# Fitting a nanobody to an acidic surface of XisI

How does a protein grip a surface where glutamates and asparagines are interspersed with aromatic rings and other nonpolar groups? Covering the nonpolar parts is favorable, but each polar group that loses its water needs a new partner. That is the problem posed by this site on the XisI protein from Roseofilum.

The target sequence, which may be one domain of the protein: MDRLENYRHIIRTVLAEHLEWSKSRDIDETIAICDEETDNYLLMSVGWNGDRRIHGILAHLRIIDGLVHLEQNNVEYFAEDLVEQGIPEEVLVPAFCSPPTREAIAIPNDLRGV

The starting binder, a 118-residue nanobody: QVQLVESGGGLVQPGGSLRLSCAASGFTFLLYRMTWVRQAPGKGPEWIAVIDAEGREERTDSTKGRFTISRDNAKNTLYLQMTSLKPEDTALYYCAKERGRRGEISYRGPGTQVTVSS

Folding the sequences together gives this model.
Amino acid sequence: MDRLENYRHIIRTVLAEHLEWSKSRDIDETIAICDEETDNYLLMSVGWNGDRRIHGILAHLRIIDGLVHLEQNNVEYFAEDLVEQGIPEEVLVPAFCSPPTREAIAIPNDLRGV
Amino acid sequence: QVQLVESGGGLVQPGGSLRLSCAASGFTFLLYRMTWVRQAPGKGPEWIAVIDAEGREERTDSTKGRFTISRDNAKNTLYLQMTSLKPEDTALYYCAKERGRRGEISYRGPGTQVTVSS
């Protein structure tokens, strides 16, 4: 299995595990959407609580140029599970942070200003 | 090598305040939820608060809102602001990085002692 196919496999596995643990409530359903053609992977919540619409993205991953972008993470332990299952930490991009913030954080303090 | 190093503990009178710090290195801090745990003598560990990568936090009811967790991702540092300290808050406080949903702590620091006594 090549490197990208391995990442896709891990992503699908982690999403499936989170689906199993999330078990639908009477008011909402959690669904997974995996599109390998565009490399977009989502967990969504869909439902109703009385008159109130439940509709939202719980997690969103993209593979871009061999890196796994965490676009949205509203799921407990999501990054931890990806790393535990074998996605290298350096491959995960915290895309939920702005690019300037991301770049500032990625440089260790002892290398800042070099 | 993952390191977590706590500081800011000490002896304080009831009603006092302390700010604990946890300096993190050897991993990409901003990716992960981080946790404060305390352990009093002769007792099991007690979860205090957690903050996720996006800054959302949960706290145990037992501290009645007196403790606030926060993080500074630019400094790779986790904080616990404690106020209105009581003798029952006396414990070793440590920060932790949890292993996924399987519940084990993957790394923890040696802790910093907080002692609340008159």

All structures and binding effects here are computed rather than measured, so however reasonable they seem, they remain predictions. Residues are numbered sequentially along each chain, not by an antibody scheme. Each step makes substitutions in the working design, the best binder so far, and is judged against it. CDR1, CDR2 and CDR3 are the nanobody's binding loops.

## 1. D52Y

Is D52Y expected to increase the binder's affinity for XisI? Yes, an increase is expected.

The starting nanobody cannot be placed reliably on the target. After the substitution, Tyr52 in CDR2 lies against target Glu76 and hydrogen-bonds to it. A neutral ring with a hydroxyl plausibly suits this acidic neighbor better than aspartate does. D52Y is kept.

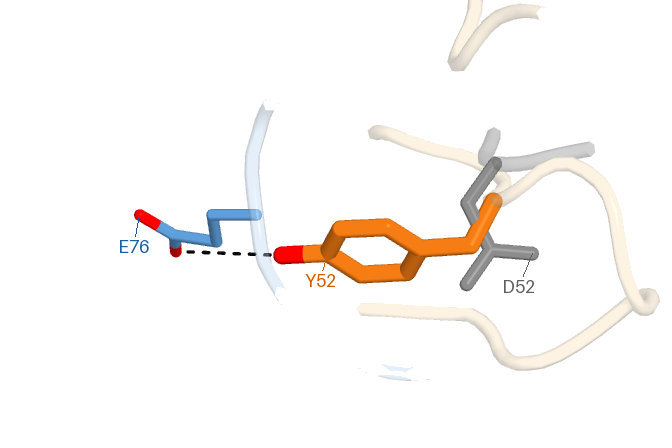
D52Y beside target Glu76, with the old side chain in gray, the new one in orange and the target residue in blue. In every panel, a dashed line is a polar contact in that particular model; the text counts only contacts that most of the models share.

## 2. Y32N

Does the Y32N variant retain less affinity than the working design? Yes, it is predicted to retain far less.

Tyr32 in CDR1 rests against target Ala79, Glu80, Val83 and Glu89, hydrogen-bonding to the last. With asparagine, no convincing binding arrangement emerges. The short amide probably cannot replace the ring's surface and reach, so tyrosine stays.

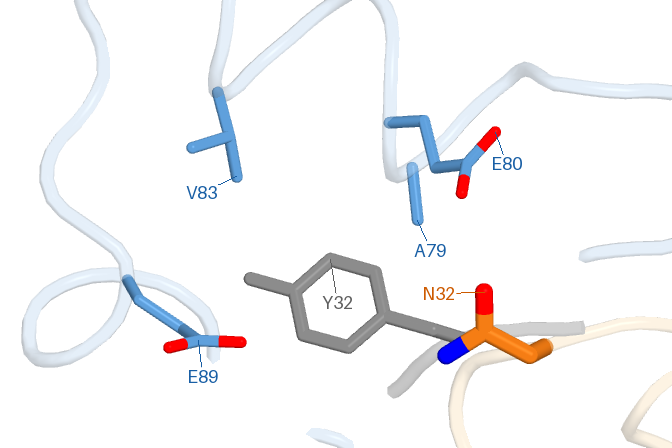
Y32N with target Ala79, Glu80, Val83 and Glu89.

## 3. E54Y

Is binding better after E54Y, or not? Not better; predicted binding is essentially unchanged.

Glu54 in CDR2 touches target Asn74, and tyrosine extends that contact to Asn73. The extra contact brings no evident benefit, and the substitution is dropped.

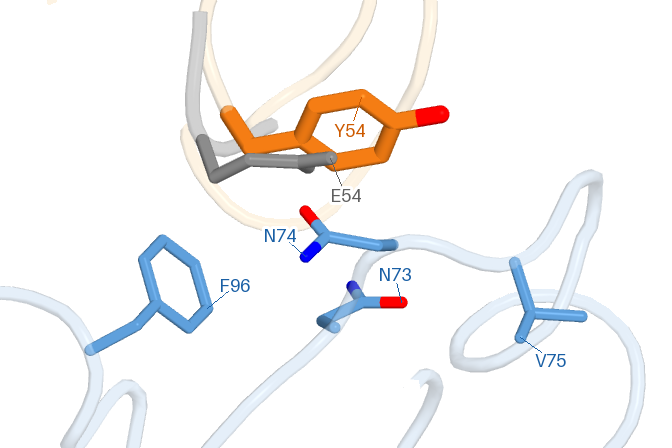
E54Y with target Asn73, Asn74, Val75 and Phe96.

## 4. R33E, E54G and E98D

Does binding survive R33E, E54G and E98D intact? Yes, and it is predicted to improve greatly.

Binder Gly54 forms backbone hydrogen bonds with target Asn73 and Asn74. Nearby, binder Ala53 gains contact with Asn73, and Tyr52 with target Asn74 and Val75, suggesting that CDR2 settles closer.

The other changes look less inviting. Binder position 33 loses its salt bridge to target Glu76 and puts an acid near Glu76 and Glu80, although it hydrogen-bonds to the backbone of target Tyr77. In CDR3, Asp98 still touches Tyr77 but lacks the old hydrogen bond to it and also sits near Glu80. All three are kept, though this step cannot divide the credit.

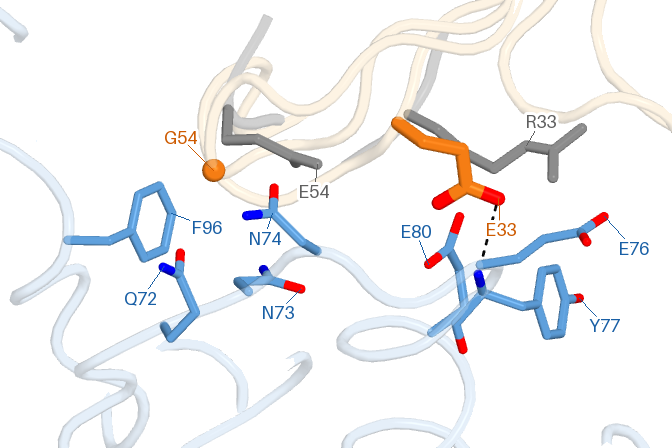
R33E and E54G with target Asn73, Asn74, Glu76, Tyr77 and Glu80.

## 5. G54E and R102D

Are G54E and R102D together harmful or helpful to the complex? Very harmful, according to the prediction.

In the working design, Gly54 bonds to target Asn73 and Asn74, while Arg102 in CDR3 touches target Trp21 and Tyr77 and forms a salt bridge with Asp81. The variant has no dependable placement, so its contacts cannot show which substitution is responsible. The pair is discarded.

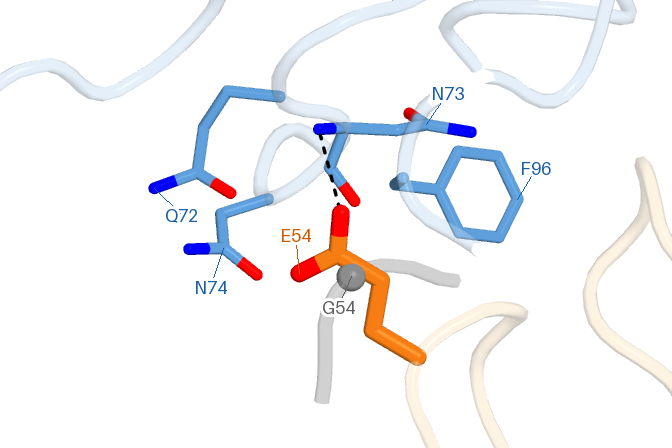
G54E with target Gln72, Asn73, Asn74 and Phe96.

## 6. R99V

Does R99V make the association less stable? No, computed stability is about the same.

Arg99 in CDR3 gives up a salt bridge with target Glu76, and valine only grazes target Tyr77. New contacts elsewhere, including a hydrogen bond from binder Arg101 to target His18, may compensate. The working design does not change.

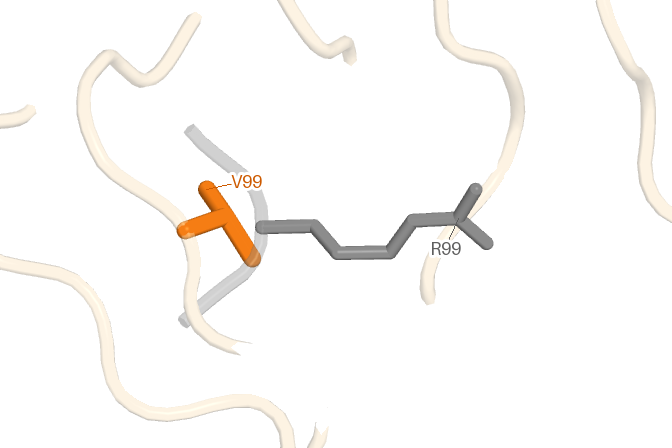
R99V, with the old binder overlaid on the new pose and no target residue close enough to draw.

## 7. G100R

Is G100R expected to raise affinity? Yes, a gain is expected.

Gly100 in CDR3 has no consistent contact with XisI. Arginine lies against target Tyr77 and forms a salt bridge with Glu84. Its long, positively charged side chain seems well matched to a ring with an acid nearby. G100R joins the working design.

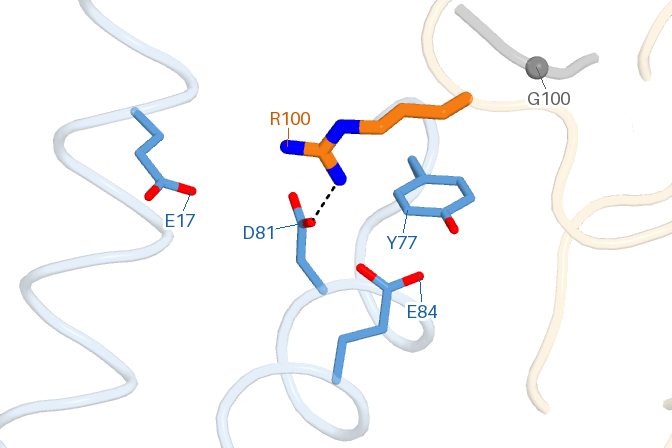
G100R with target Glu17, Tyr77, Asp81 and Glu84, the old binder overlaid on the new pose.

## 8. G54E and R102D with Arg100 present

Does the G54E and R102D variant retain less affinity than this updated working design? Yes, its predicted affinity is much lower.

Binder Glu54 touches target Gln72, Asn73 and Phe96 and bonds to the Asn73 backbone, but glycine's backbone bonds disappear. Binder Tyr52 also loses contact with target Asn74 and Val75. In CDR3, position 102 loses a backbone hydrogen bond to target Glu76. Either substitution could contribute, and neither is kept.

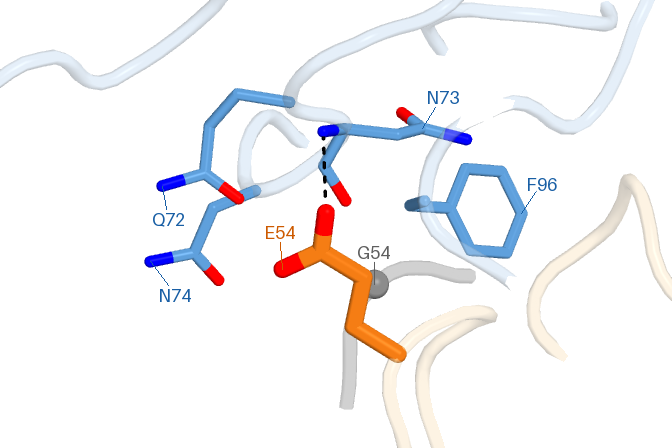
G54E among target Gln72, Asn73, Asn74 and Phe96.

## 9. S106K

Is binding better after S106K, or not? It is not; predicted binding is worse.

Neither serine nor lysine at this CDR3 position makes lasting contact with XisI. Binder Glu58 ends up near the like charge of target Glu76, but the contacts offer no direct explanation. Ser106 stays.

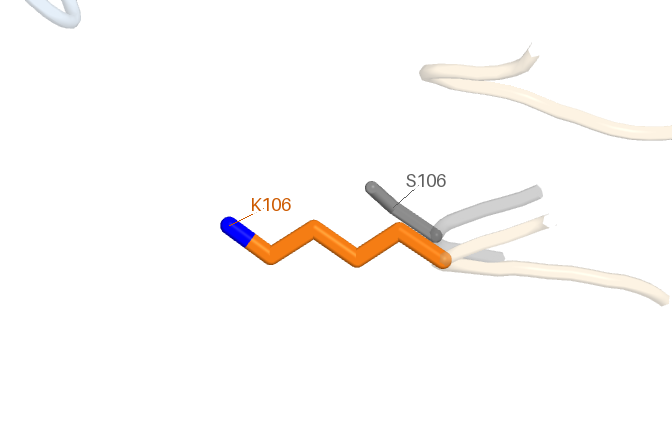
S106K, with no target residue near enough to draw.

## 10. L31Q

Does binding survive L31Q intact? No, it is predicted to weaken sharply.

Leu31 in CDR1 leans on target Glu89 and bonds through its backbone to target Asn73. Glutamine preserves the bond but loses the packing. A polar amide is probably a poor fit beside the target's nonpolar Leu92 and Pro94. Leucine is retained.

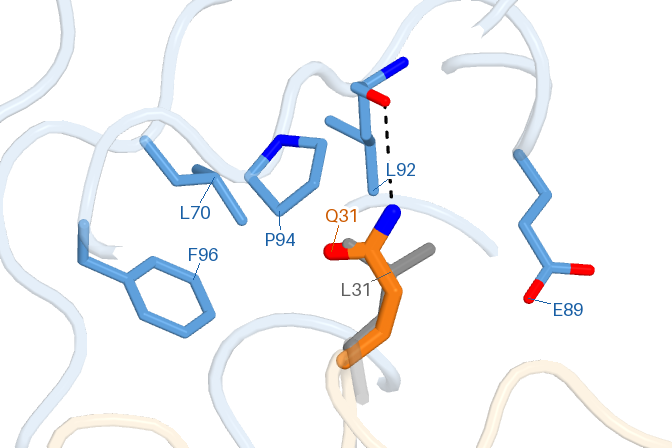
L31Q with target Leu70, Glu89, Leu92, Pro94 and Phe96.

## 11. L31Y and R102K

Do L31Y and R102K harm or help the complex? They are predicted to harm it.

Binder Tyr31 reaches further than leucine, touching target Leu70, Ala79, Glu89, Leu92, Pro94 and Phe96 and bonding to the Leu92 backbone. Binder Lys102 gains a salt bridge with target Asp81. However, binder Tyr32 loses its hold on Ala79 and Glu89. The new ring may be displacing a valuable neighbor, though the two substitutions are not separated. Both are dropped.

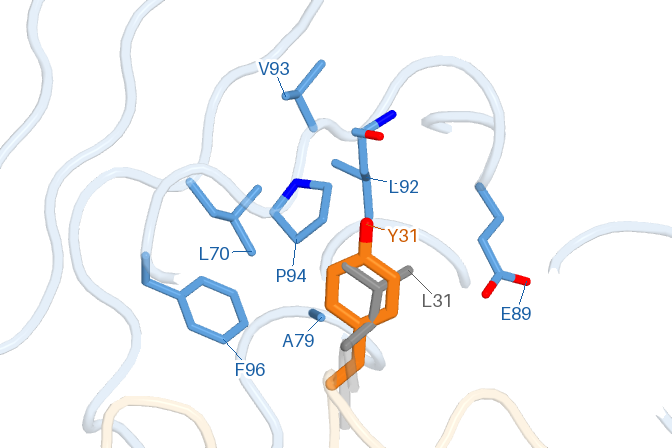
L31Y with target Leu70, Ala79, Glu89, Leu92, Pro94 and Phe96.

## 12. L30A and R99V

Do L30A and R99V make the association less stable? No, the modelled association becomes more stable.

Leu30 in CDR1 touches target Pro94, Cys97 and Ile105, whereas alanine reaches only Pro94. In exchange, binder Thr28 gains packing and a backbone hydrogen bond with target Glu89, and binder Tyr32 regains target Val83. Binder position 99 merely brushes target Tyr77 either way.

The smaller residue may let CDR1 seat better. R99V alone is neutral in step 6, which fits that reading, although the background differs. Both are carried forward.

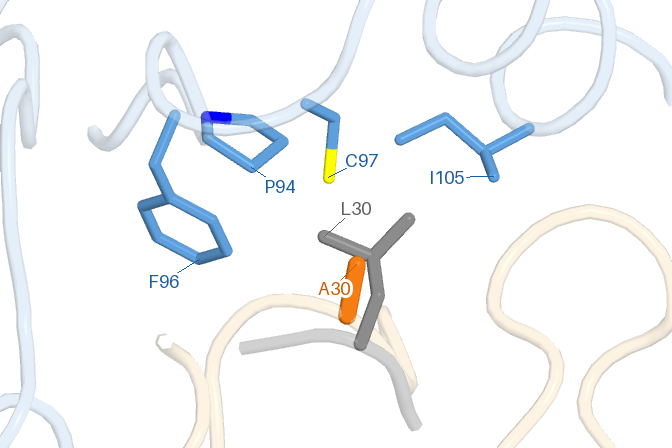
L30A with target Pro94, Phe96, Cys97 and Ile105.

## 13. G54E

Is G54E by itself expected to increase affinity? No; a decrease is expected.

Glutamate touches target Gln72, Asn73, Asn74 and Phe96, but replaces the backbone-to-backbone bond to Asn73 with a side-chain bond. Binder Tyr52 and Gly55 both lose contacts with Asn74. This isolated change suggests that glycine's value lies in letting the loop lie close. Gly54 stays.

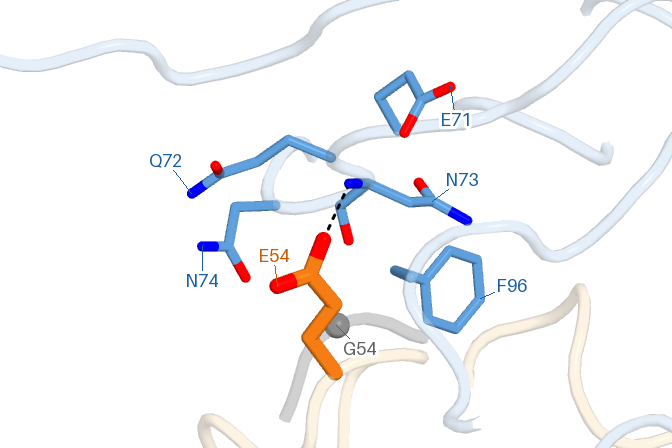
G54E with target Glu71, Gln72, Asn73, Asn74 and Phe96.

## 14. E33Q and E57T

Does the variant with E33Q and E57T hold less affinity than the working design? Yes, it is computed to hold less.

Binder Gln33 keeps the hydrogen bonds to target Tyr77 and Glu80 while removing a like-charge pairing with Glu80. Position 57 in CDR2 has no regular target contact before or after. Binder Asp98 loses its contact with Tyr77, but Arg101 gains a salt bridge to target Glu76. These mixed changes do not explain the decline, and the pair is set aside.

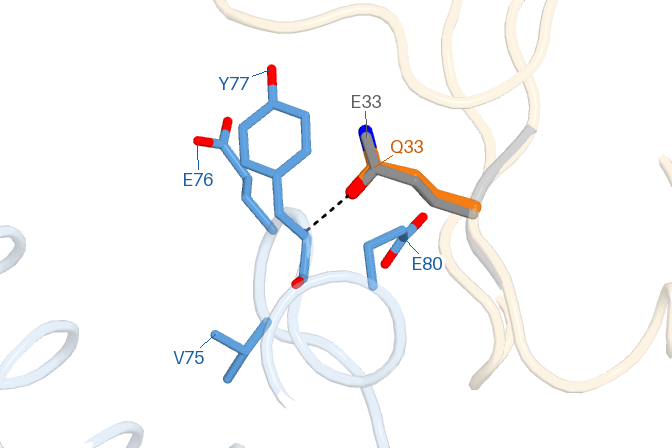
E33Q with target Val75, Glu76, Tyr77 and Glu80.

## 15. L31T and Y32L

Is binding better after L31T and Y32L, or not? No, it is predicted to be far worse.

Binder Leu31 now nestles against target Glu89, Leu92 and Pro94, while Tyr32 spans target Ala79, Glu80, Val83 and Glu89. With both replaced, the nanobody has no trustworthy docking position. Shrinking both side chains probably removes too much packing, and neither change is kept.

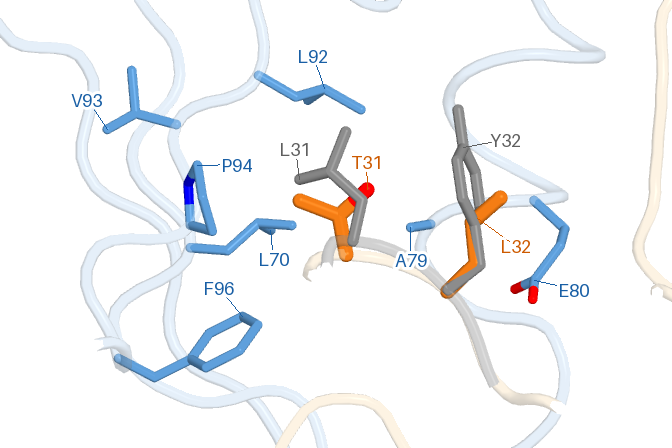
L31T and Y32L overlaid on the earlier design's pose, with target Leu70, Ala79, Glu80, Leu92, Pro94 and Phe96.

## 16. R56V and R102D

Does binding come through R56V and R102D intact? Yes, and predicted binding improves.

Val56 in CDR2 preserves arginine's packing and backbone hydrogen bond with target Asn74. Binder position 102 now has no persistent target contact as either residue. Elsewhere, binder Gly54 recovers its bond to Asn74, and Arg101 forms a salt bridge with target Glu76.

Those indirect gains may explain the result, but neither substitution can claim it alone. Both are kept, including R102D, which fares badly when paired with G54E in earlier backgrounds.

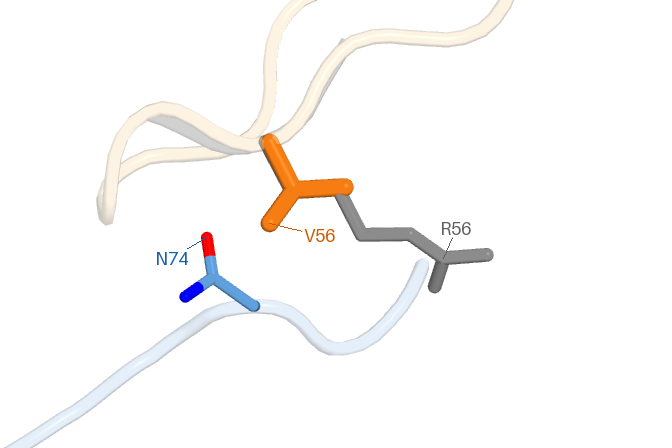
R56V beside target Asn74.

## 17. Y32L

Is Y32L alone harmful or helpful to the complex? Harmful, the prediction says.

Leucine still touches target Ala79 and Glu80 but loses Val83 and Glu89, including the hydrogen bond. Nonpolar bulk apparently does only part of tyrosine's job, so binder Tyr32 stays.

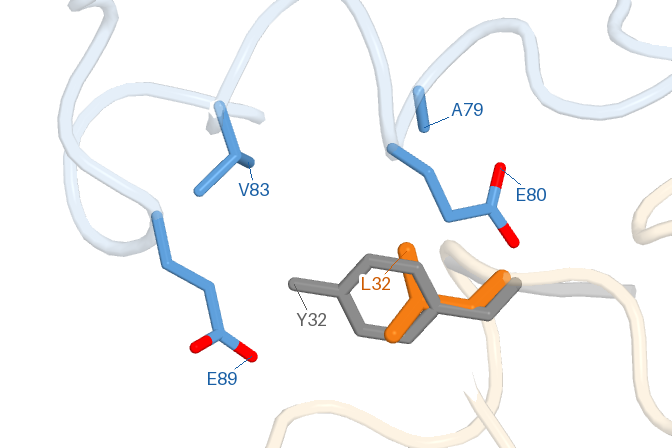
Y32L with target Ala79, Glu80, Val83 and Glu89.

## What XisI wants from a binder

The best design overall comes from step 16 and carries L30A, R33E, D52Y, E54G, R56V, E98D, R99V, G100R and R102D. It is predicted to bind far better than the start, with a confidently modelled interface.

Its sequence: QVQLVESGGGLVQPGGSLRLSCAASGFTFALYEMTWVRQAPGKGPEWIAVIYAGGVEERTDSTKGRFTISRDNAKNTLYLQMTSLKPEDTALYYCAKDVRRDGEISYRGPGTQVTVSS

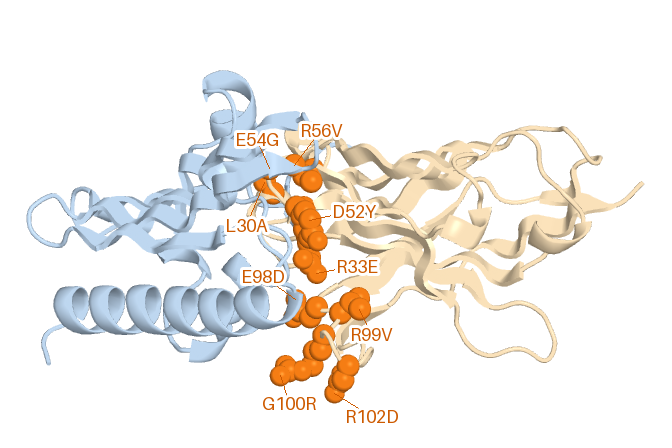
The final complex, with XisI in pale blue, the nanobody in pale orange and side chains that differ from the start as orange spheres.

In CDR1, the predictions favor tyrosine at 32, covering the target helix around Ala79 and Val83 and bonding to Glu89. Beside it they favor a medium-sized nonpolar leucine at 31, against target Leu92 and Pro94, and probably a small residue at 30.

In CDR2, they favor tyrosine at 52 against target Glu76, and glycine at 54, where the binder's backbone bonds to target Asn73 and Asn74. In CDR3, they favor positive charge that reaches a partner: Arg100 pairs with target Glu84, and Arg101, never itself varied, pairs with target Glu76.

The predictions argue against shrinking binder Tyr32, putting glutamine or perhaps a large ring at 31, and restoring glutamate at 54. They also give no support to adding positive charge indiscriminately: lysine at 106 hurts, and the best design tolerates its own Glu33 and Asp98 near target acids. On this surface, a close fit of the loops appears to matter more than overall charge.